The target was a lectin from Gallaecimonas, possibly a single domain of the full protein, and the binder was a 73-residue minibinder.

Target sequence: MKPLVWMMPLVLAACALNPKPQPVTVDGFAKARFGDTLSTLKKAVGKPLYGGSDSAAQCQMLFENPDASQQFGLAFMVENGRFVRLDVDSPGYLSPGGIKVGDPLAKAEQVFAGRSETLPHKYQAGAQLLVVSDPAWQGKKLVFEAGADGLVRSWRLGVMPAVLYMERCG

Starting binder sequence: SEAYRRALESLPPEVREELWKQLEAARRAGGPLSPEARVDIFRSVLAEHGVNRTPEYEAALEAMERGDWRFFP

In silico complex, binder last:
């Protein structure tokens, strides 16, 4: 019997490396669900979140990465004590409809043809937003931001009005 | 929010871009901006680029102090 059969558990090591983007669904991410309280969200995530506070802050961002100065990966917005939106700025996460950071915005426009609207970025010339609505999403929206190069640099998913905030909590 | 949007639309594109860069840098350094910090950045960027105080400018300052800028794309 060759050791290679005993190496079938090494296939599981690919899961530990997690090279594929992690899917985000319309209801949230992993065990976290929109509408969760701050404490429920923290339990659902199951690892430390950074940048927020335990106080009754009106709006706060909670980051999976303790150093969010350049690229935070995934962040959670808690507004008035509820998880209302998530934000992604890394290719490690897959949106509803299968779009990731770095994809052409044109790909998202094709996937969401007939149920999306392209808007200019109010500060940056040539940058754009794609706002996706779907009757099956119960009022949630998906928003992609693309630079002047036409590539998705970030996206977010959440409830109104929070998902439309251009500057997160301020 | 309409006052803030009108103030942005009245700015030259390069001033809007610089304002965005400074707002983002400040948020990354210290989290959400206080009304005072936002107003200070707004004034500083406009002054550096020679943008005159207009009624739109003044209305935008008041909107920022109230937090009445956040809800539009």
């Amino acid at each position: 019997m060759k050791p290679l059969v005993w190496m079938m558990p090494l296939v599981l090591a690919a899961c530990a490396l997690n090279p594929k983007p992690q899917p985000v669904t319309v209801d949230g991410f992993a065990k976290a669900r929109f509408g969760d309280t701050l404490s429920t969200l923290k339990k659902a995530v199951g690892k430390p979140l950074y940048g927020g506070s335990d106080s009754a802050a009106q709006c706060q961002m909670l980051f999976e990465n303790p150093d969010a100065s350049q690229q935070f990966g995934l962040a959670f917005m808690v507004e008035n004590g509820r998880f209302v939106r998530l934000d992604v700025d890394s290719p490690g996460y897959l949106s509803p409809g299968g779009i990731k950071v770095g994809d052409p915005l044109a790909k998202a426009e094709q996937v969401f043809a007939g149920r999306s609207e392209t808007l200019p970025h109010k500060y940056q010339a040539g940058a754009q937003l794609l706002v996706v609505s779907d009757p099956a999403w119960q009022g949630k929206k998906l928003v992609f931001e693309a630079g002047a190069d036409g590539l998705v640099r970030s996206w977010r998913l959440g409830v109104m009005p929070a998902v439309l905030y251009m500057e997160r909590c301020g | 929010s309409e006052a803030y949007r009108r103030a942005l639309e009245s700015l030259p594109p390069e001033v809007r871009e610089e304002l965005w860069k400074q707002l983002e840098a400040a948020r990354r350094a210290g989290g959400p901006l206080s009304p005072e910090a936002r107003v200070d950045i707004f004034r500083s960027v406009l002054a550096e680029h020679g943008v005159n105080r207009t009624p739109e400018y003044e209305a935008a300052l008041e909107a920022m102090e109230r937090g009445d800028w956040r809800f539009f794309p």

The site comprised the target's H121–Q124 loop and its C-terminal stretch ending at G170, with neighbouring strand residues. The starting binder met it with three helices, the loop around its P32 and its own tail. Structures and outcomes were computed rather than measured, each effect on binding being a judgement drawn from the modelled interface. Each round was built on and compared with the current lead, initially the starting design.

Round 1 introduced R28S/W69N. Binder R28, in helix 2, grazed target S69 and Q70, while tail residue W69 lay against target E167 and G170. The pair was expected to hurt binding. S28 remained peripheral, N69 made only glancing contact, and binder E17 let go of target Q124. Losing the broad indole surface was a plausible cause, although neither edit was tested alone.

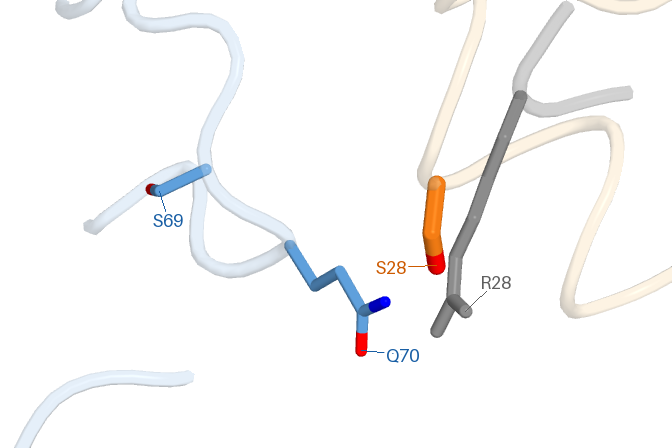
R28S near target S69 and Q70, with the old side chain gray, the new one orange and target residues blue. Dashes in these pictures mark polar contacts in a single prediction; the discussion ignores those that don't recur across predictions.

Round 2 combined L8N, at a helix 1 leucine resting on target K122 and Y123, with E24V, at a helix 2 glutamate paired with target R168. Binding was predicted to diminish sharply. The complex could not be modelled with confidence. Removing a nonpolar contact, a salt bridge or both may have been responsible.

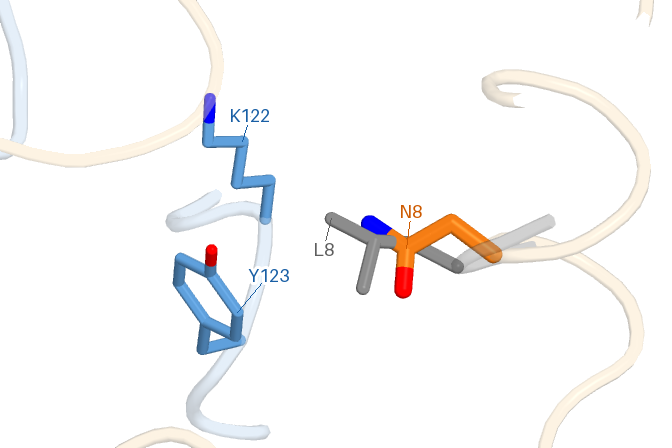
L8N overlaid on the lead's pose, with target K122 and Y123.

In round 3, F72P replaced a tail phenylalanine that only brushed target K122 and L164. The result was a predicted loss. P72 found no stable partner, and hydrogen bonds from binder E17 to target Q124 and from binder R27 to the target G170 backbone disappeared. Proline restricts the backbone and may have positioned this tail poorly.

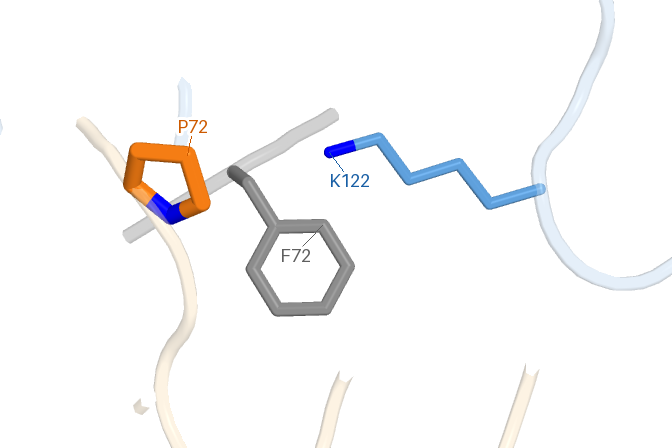
F72P beside target K122.

Round 4 tested Y4Q in helix 1, where the tyrosine hydrogen-bonded to target Y123. This was expected to reduce affinity greatly, and no reliable binding arrangement emerged. Glutamine can also form hydrogen bonds, so the reach or bulk of the aromatic ring probably mattered.

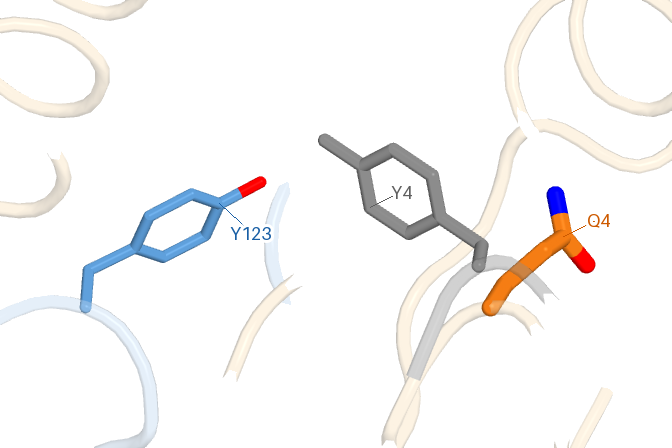
Y4Q beside target Y123.

Round 5 made the tail edits R70M/F71M. Binder R70 leaned on target Y165, and F71 had no persistent contact. Predicted binding was essentially unchanged, and the starting design remained the current lead. Both methionines lay against Y165, suggesting that a long, flexible side chain could supply this packing without a charge.

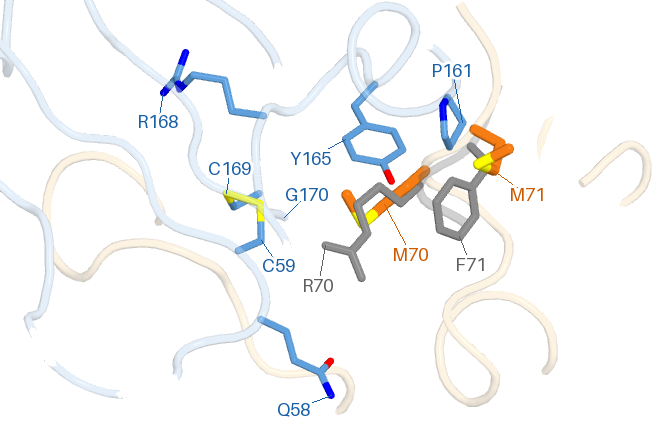
R70M/F71M near target Y165, R168, C169 and G170.

Round 6 applied E24R, reversing the charge of the binder's salt-bridge partner for target R168. The edit was predicted to diminish binding. R24 made no lasting contact, and binder R27 lost its hydrogen bond to target G170, although binder R70 gained a salt bridge with target E79. The likely cost was exchanging attraction to R168 for repulsion.

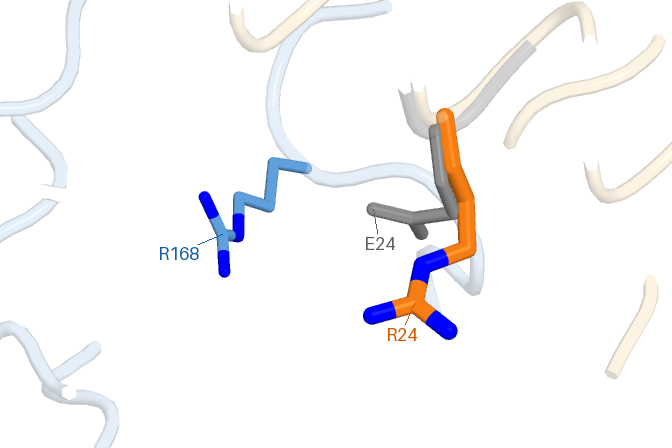
E24R beside target R168.

Round 7 joined L8Y to P32L. Binder L8 contacted target K122 and Y123, and the loop residue P32 sat against target C169 and G170. A large predicted loss followed, with no dependable model of the complex. Tyrosine may have crowded the leucine's place, or the loop may have needed proline's rigidity.

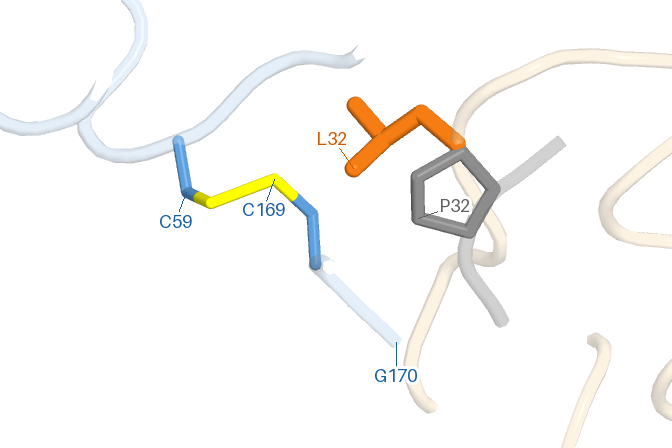
P32L near target C59, C169 and G170.

Round 8 made F72P/P73V at the binder's C-terminus, where F72 skimmed target K122 and L164, and P73 touched target L129 and M166. The pair was expected to enhance affinity and became the current lead. P72 settled on target L164 and Y165, V73 nestled among target L119, L129, L164 and M166, and binder R70 paired with target E79. V73 also formed a backbone hydrogen bond with L164, plausibly because valine has the amide hydrogen that proline lacks. Since F72P alone had been unfavorable, P73V made the difference in this pairing.

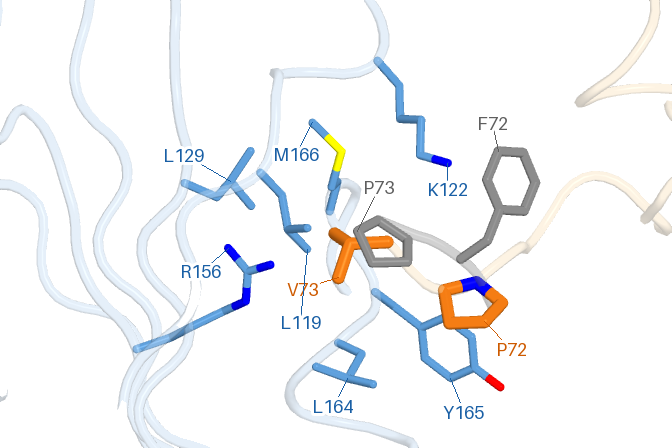
F72P/P73V with target L119, K122, L129, L164, Y165 and M166.

Round 9 followed with V73M, lengthening the side chain in that nonpolar patch while leaving the backbone able to bond with target L164. It was expected to hurt binding. M73 kept the backbone bond and reached target V131 but left target L119, and binder E17 again released target Q124. The compact valine appeared to fit the patch better.

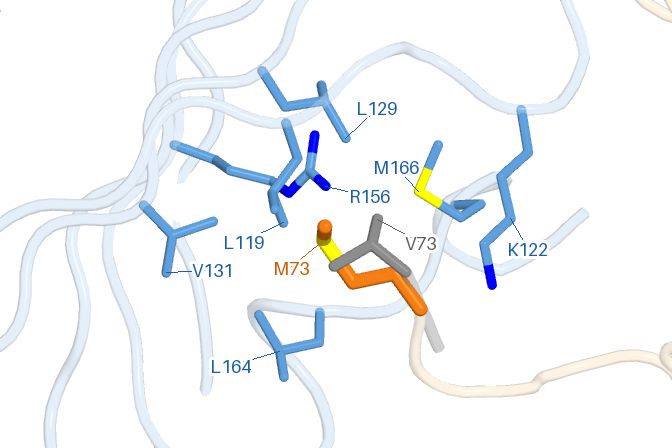
V73M among target L119, L129, V131, L164 and M166.

Round 10 examined F71L, at a tail residue that in the current lead rested on target K122. The edit was predicted to boost binding and was carried forward. L71 contacted target K122 and Y123 and formed a backbone hydrogen bond with target M166. Binder P72 traded its packing on target L164 and Y165 for a backbone hydrogen bond to K122. The smaller side chain probably let the tail's backbone lie closer to the target.

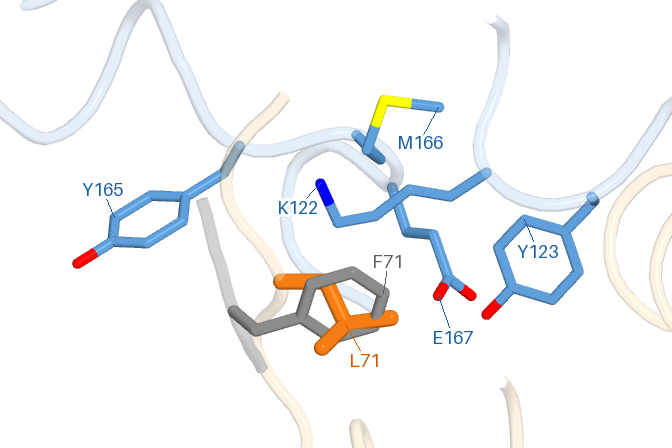
F71L with target K122, Y123, Y165, M166 and E167.

In round 11, R27E changed a helix 2 arginine that formed a salt bridge with target E167, hydrogen-bonded to the target G170 backbone and lay against target R168 despite their like charges. Affinity was expected to fall steeply, and the binder could not be placed with confidence. Repulsion from E167 and the lost hydrogen bond presumably outweighed any attraction to R168.

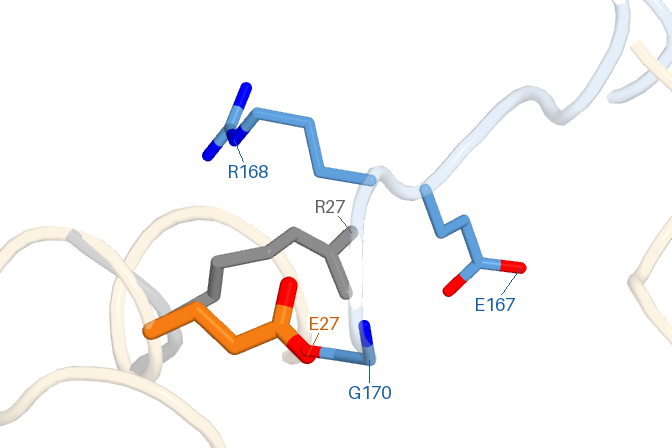
R27E overlaid on the lead's pose, with target E167, R168 and G170.

Round 12 introduced A37Q/E56A, in helices 3 and 4 respectively, where neither residue consistently touched the target. The outcome was a predicted gain, and this variant became the current lead. The new residues also stayed clear of the target, so the contacts did not explain the result, and neither edit could be credited individually.

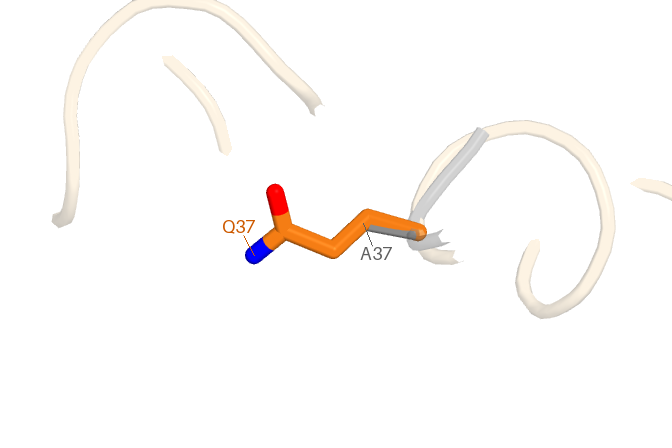
A37Q, with no target residue close enough to be drawn.

Round 13 paired Y4V with V73I. Binder Y4 hydrogen-bonded to target Y123, while V73 packed against target L119, L164 and M166 and made backbone hydrogen bonds to target K122 and L164. Together the edits were expected to hurt binding severely. V4 was out of contact, and binder L19 slipped off Y123. I73 moved onto target L129 and V143, keeping L164 but losing L119, M166 and the K122 bond. Either edit could have contributed, given the earlier results for Y4Q and V73M.

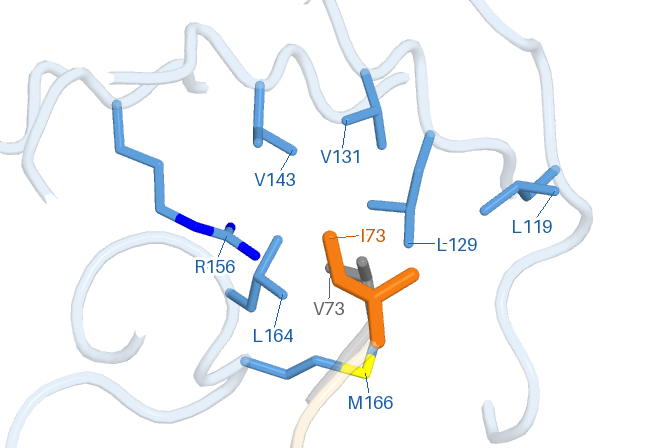
V73I among target L119, L129, V143, L164 and M166.

Round 14 tested L8D, placing an acid where leucine had covered target K122 and Y123. Binding was predicted to diminish greatly. D8 touched and hydrogen-bonded to Y123, but binder Y4 and L19 lost their hold on that ring, and binder E17 lost its hydrogen bond to target Q124. Along with the asparagine and tyrosine variants, this suggested a need for a medium-sized nonpolar side chain, even beside a lysine.

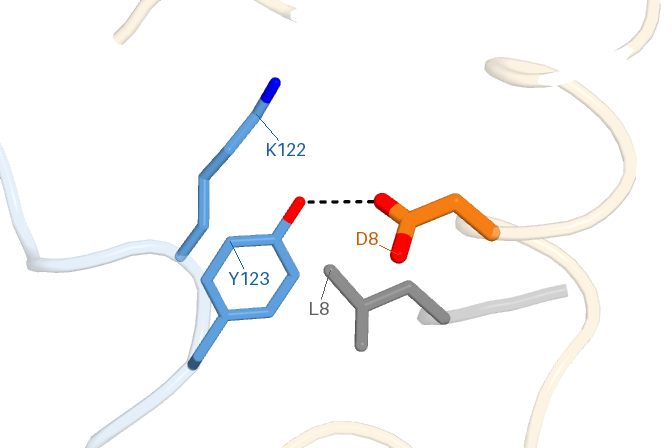
L8D beside target K122 and Y123.

Round 15 combined L19N and G31P. Binder L19, in helix 2, packed against target Y123, and the loop residue G31 lay at the fringe of target G170. The predicted loss was large, and no trustworthy complex was obtained. Asparagine may have disrupted the nonpolar surface around Y123, or proline may have distorted the loop.

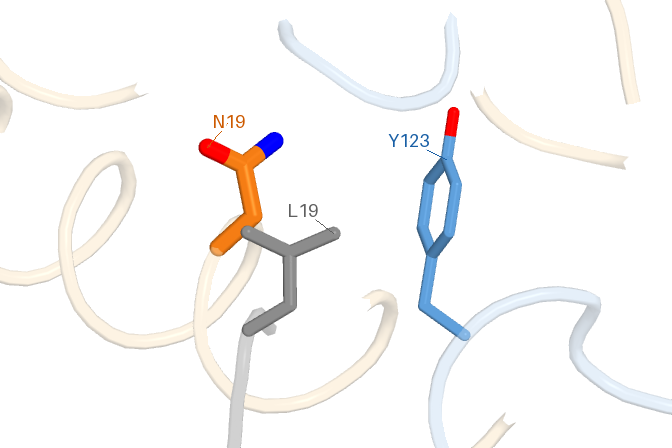
L19N beside target Y123.

Round 16 made Y4W/R28K. Binder Y4 hydrogen-bonded to target Y123. In the current lead, R28 lay on target S69 and F72, hydrogen-bonded to the target Q70 backbone and formed a salt bridge with target D89, close to target R168. The pair was expected to reduce affinity. W4 kept the bond to Y123, but K28 had no regular contact and binder L8 left target K122. Lysine may have lacked the reach and flat guanidinium group of arginine, although the bulkier tryptophan could have shared the blame.

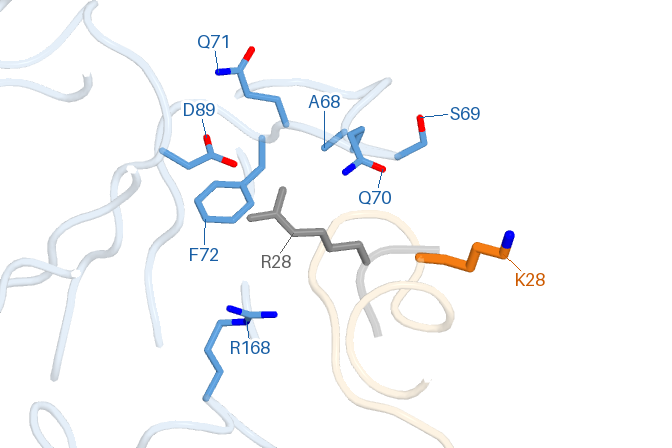
R28K near target S69, Q70, F72, D89 and R168.

Round 17 applied R38S to the helix 3 arginine that formed a salt bridge with target E167. It was predicted to diminish binding drastically, and the binder's placement became uncertain. Short, neutral serine could not supply that charge pair, and binder R27 alone was apparently insufficient.

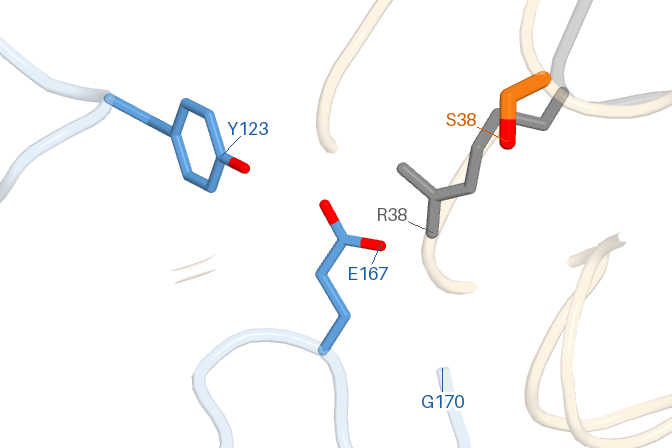
R38S near target Y123, E167 and G170.

Round 18 introduced E17S/R27H in helix 2. Binder E17 touched and hydrogen-bonded to target Q124, while R27 engaged target E167, R168 and G170. The pair was expected to reduce affinity substantially. The binder shifted, leaving S17 without a partner, H27 against target G51, Q60, M61 and C169, and binder Y4 and L8 detached from target Y123. Shorter, largely uncharged side chains probably could not hold the original arrangement, though their separate effects were unresolved.

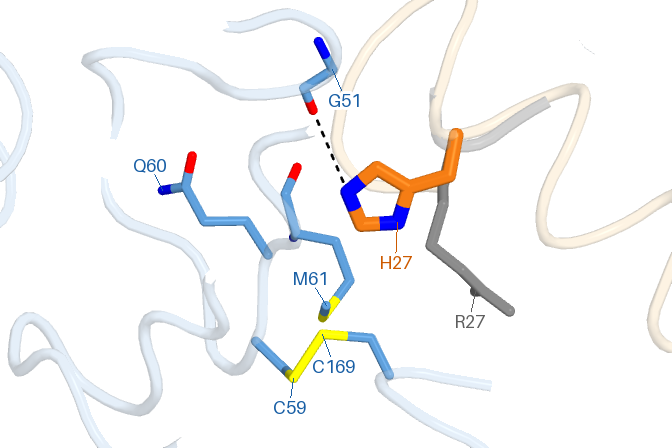
R27H near target G51, Q60, M61 and C169, with the earlier binder overlaid on the new pose.

The best design overall came from round 12 and carried A37Q/E56A/F71L/F72P/P73V. Its interface was modelled with confidence, and it was predicted to bind far better than the starting design.

Final binder sequence: SEAYRRALESLPPEVREELWKQLEAARRAGGPLSPEQRVDIFRSVLAEHGVNRTPAYEAALEAMERGDWRLPV

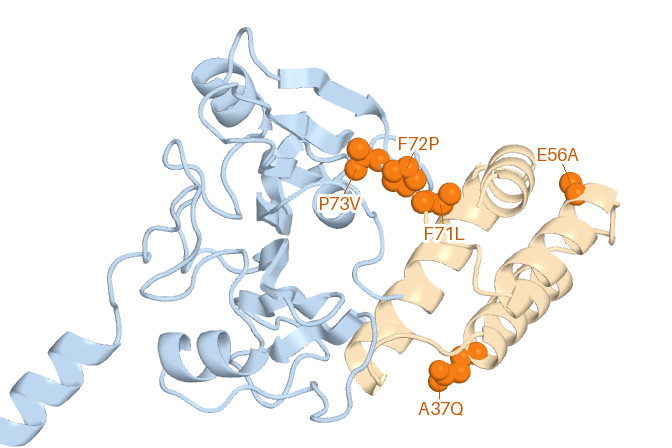
The final complex, with the target pale blue, the binder pale orange and side chains that differ from the start as orange spheres.

The predictions favored a binder that enclosed target Y123 with aromatic and aliphatic side chains: tyrosine at position 4 and leucine at 8, supported by L19, W20 and L23, with binder E17 and W20 bonding to target Q124. They also favored complementary charges, with binder R27 and R38 facing target E167 and binder E24 facing target R168. Binder R28 and R70 added salt bridges to target D89 and E79, although R70 appeared replaceable in the starting design, while binder P32, L33 and W69 covered the target's terminus. In the tail, the preferred L71, P72 and V73 offered compact nonpolar side chains and backbone hydrogen bonds to target K122, L164 and M166. The changes to avoid, according to the predictions, were charge reversal at binder positions 24 or 27, shortening R38, small polar residues at 4 or 8, a side chain larger than valine at 73, and proline at 72 while 73 was still proline.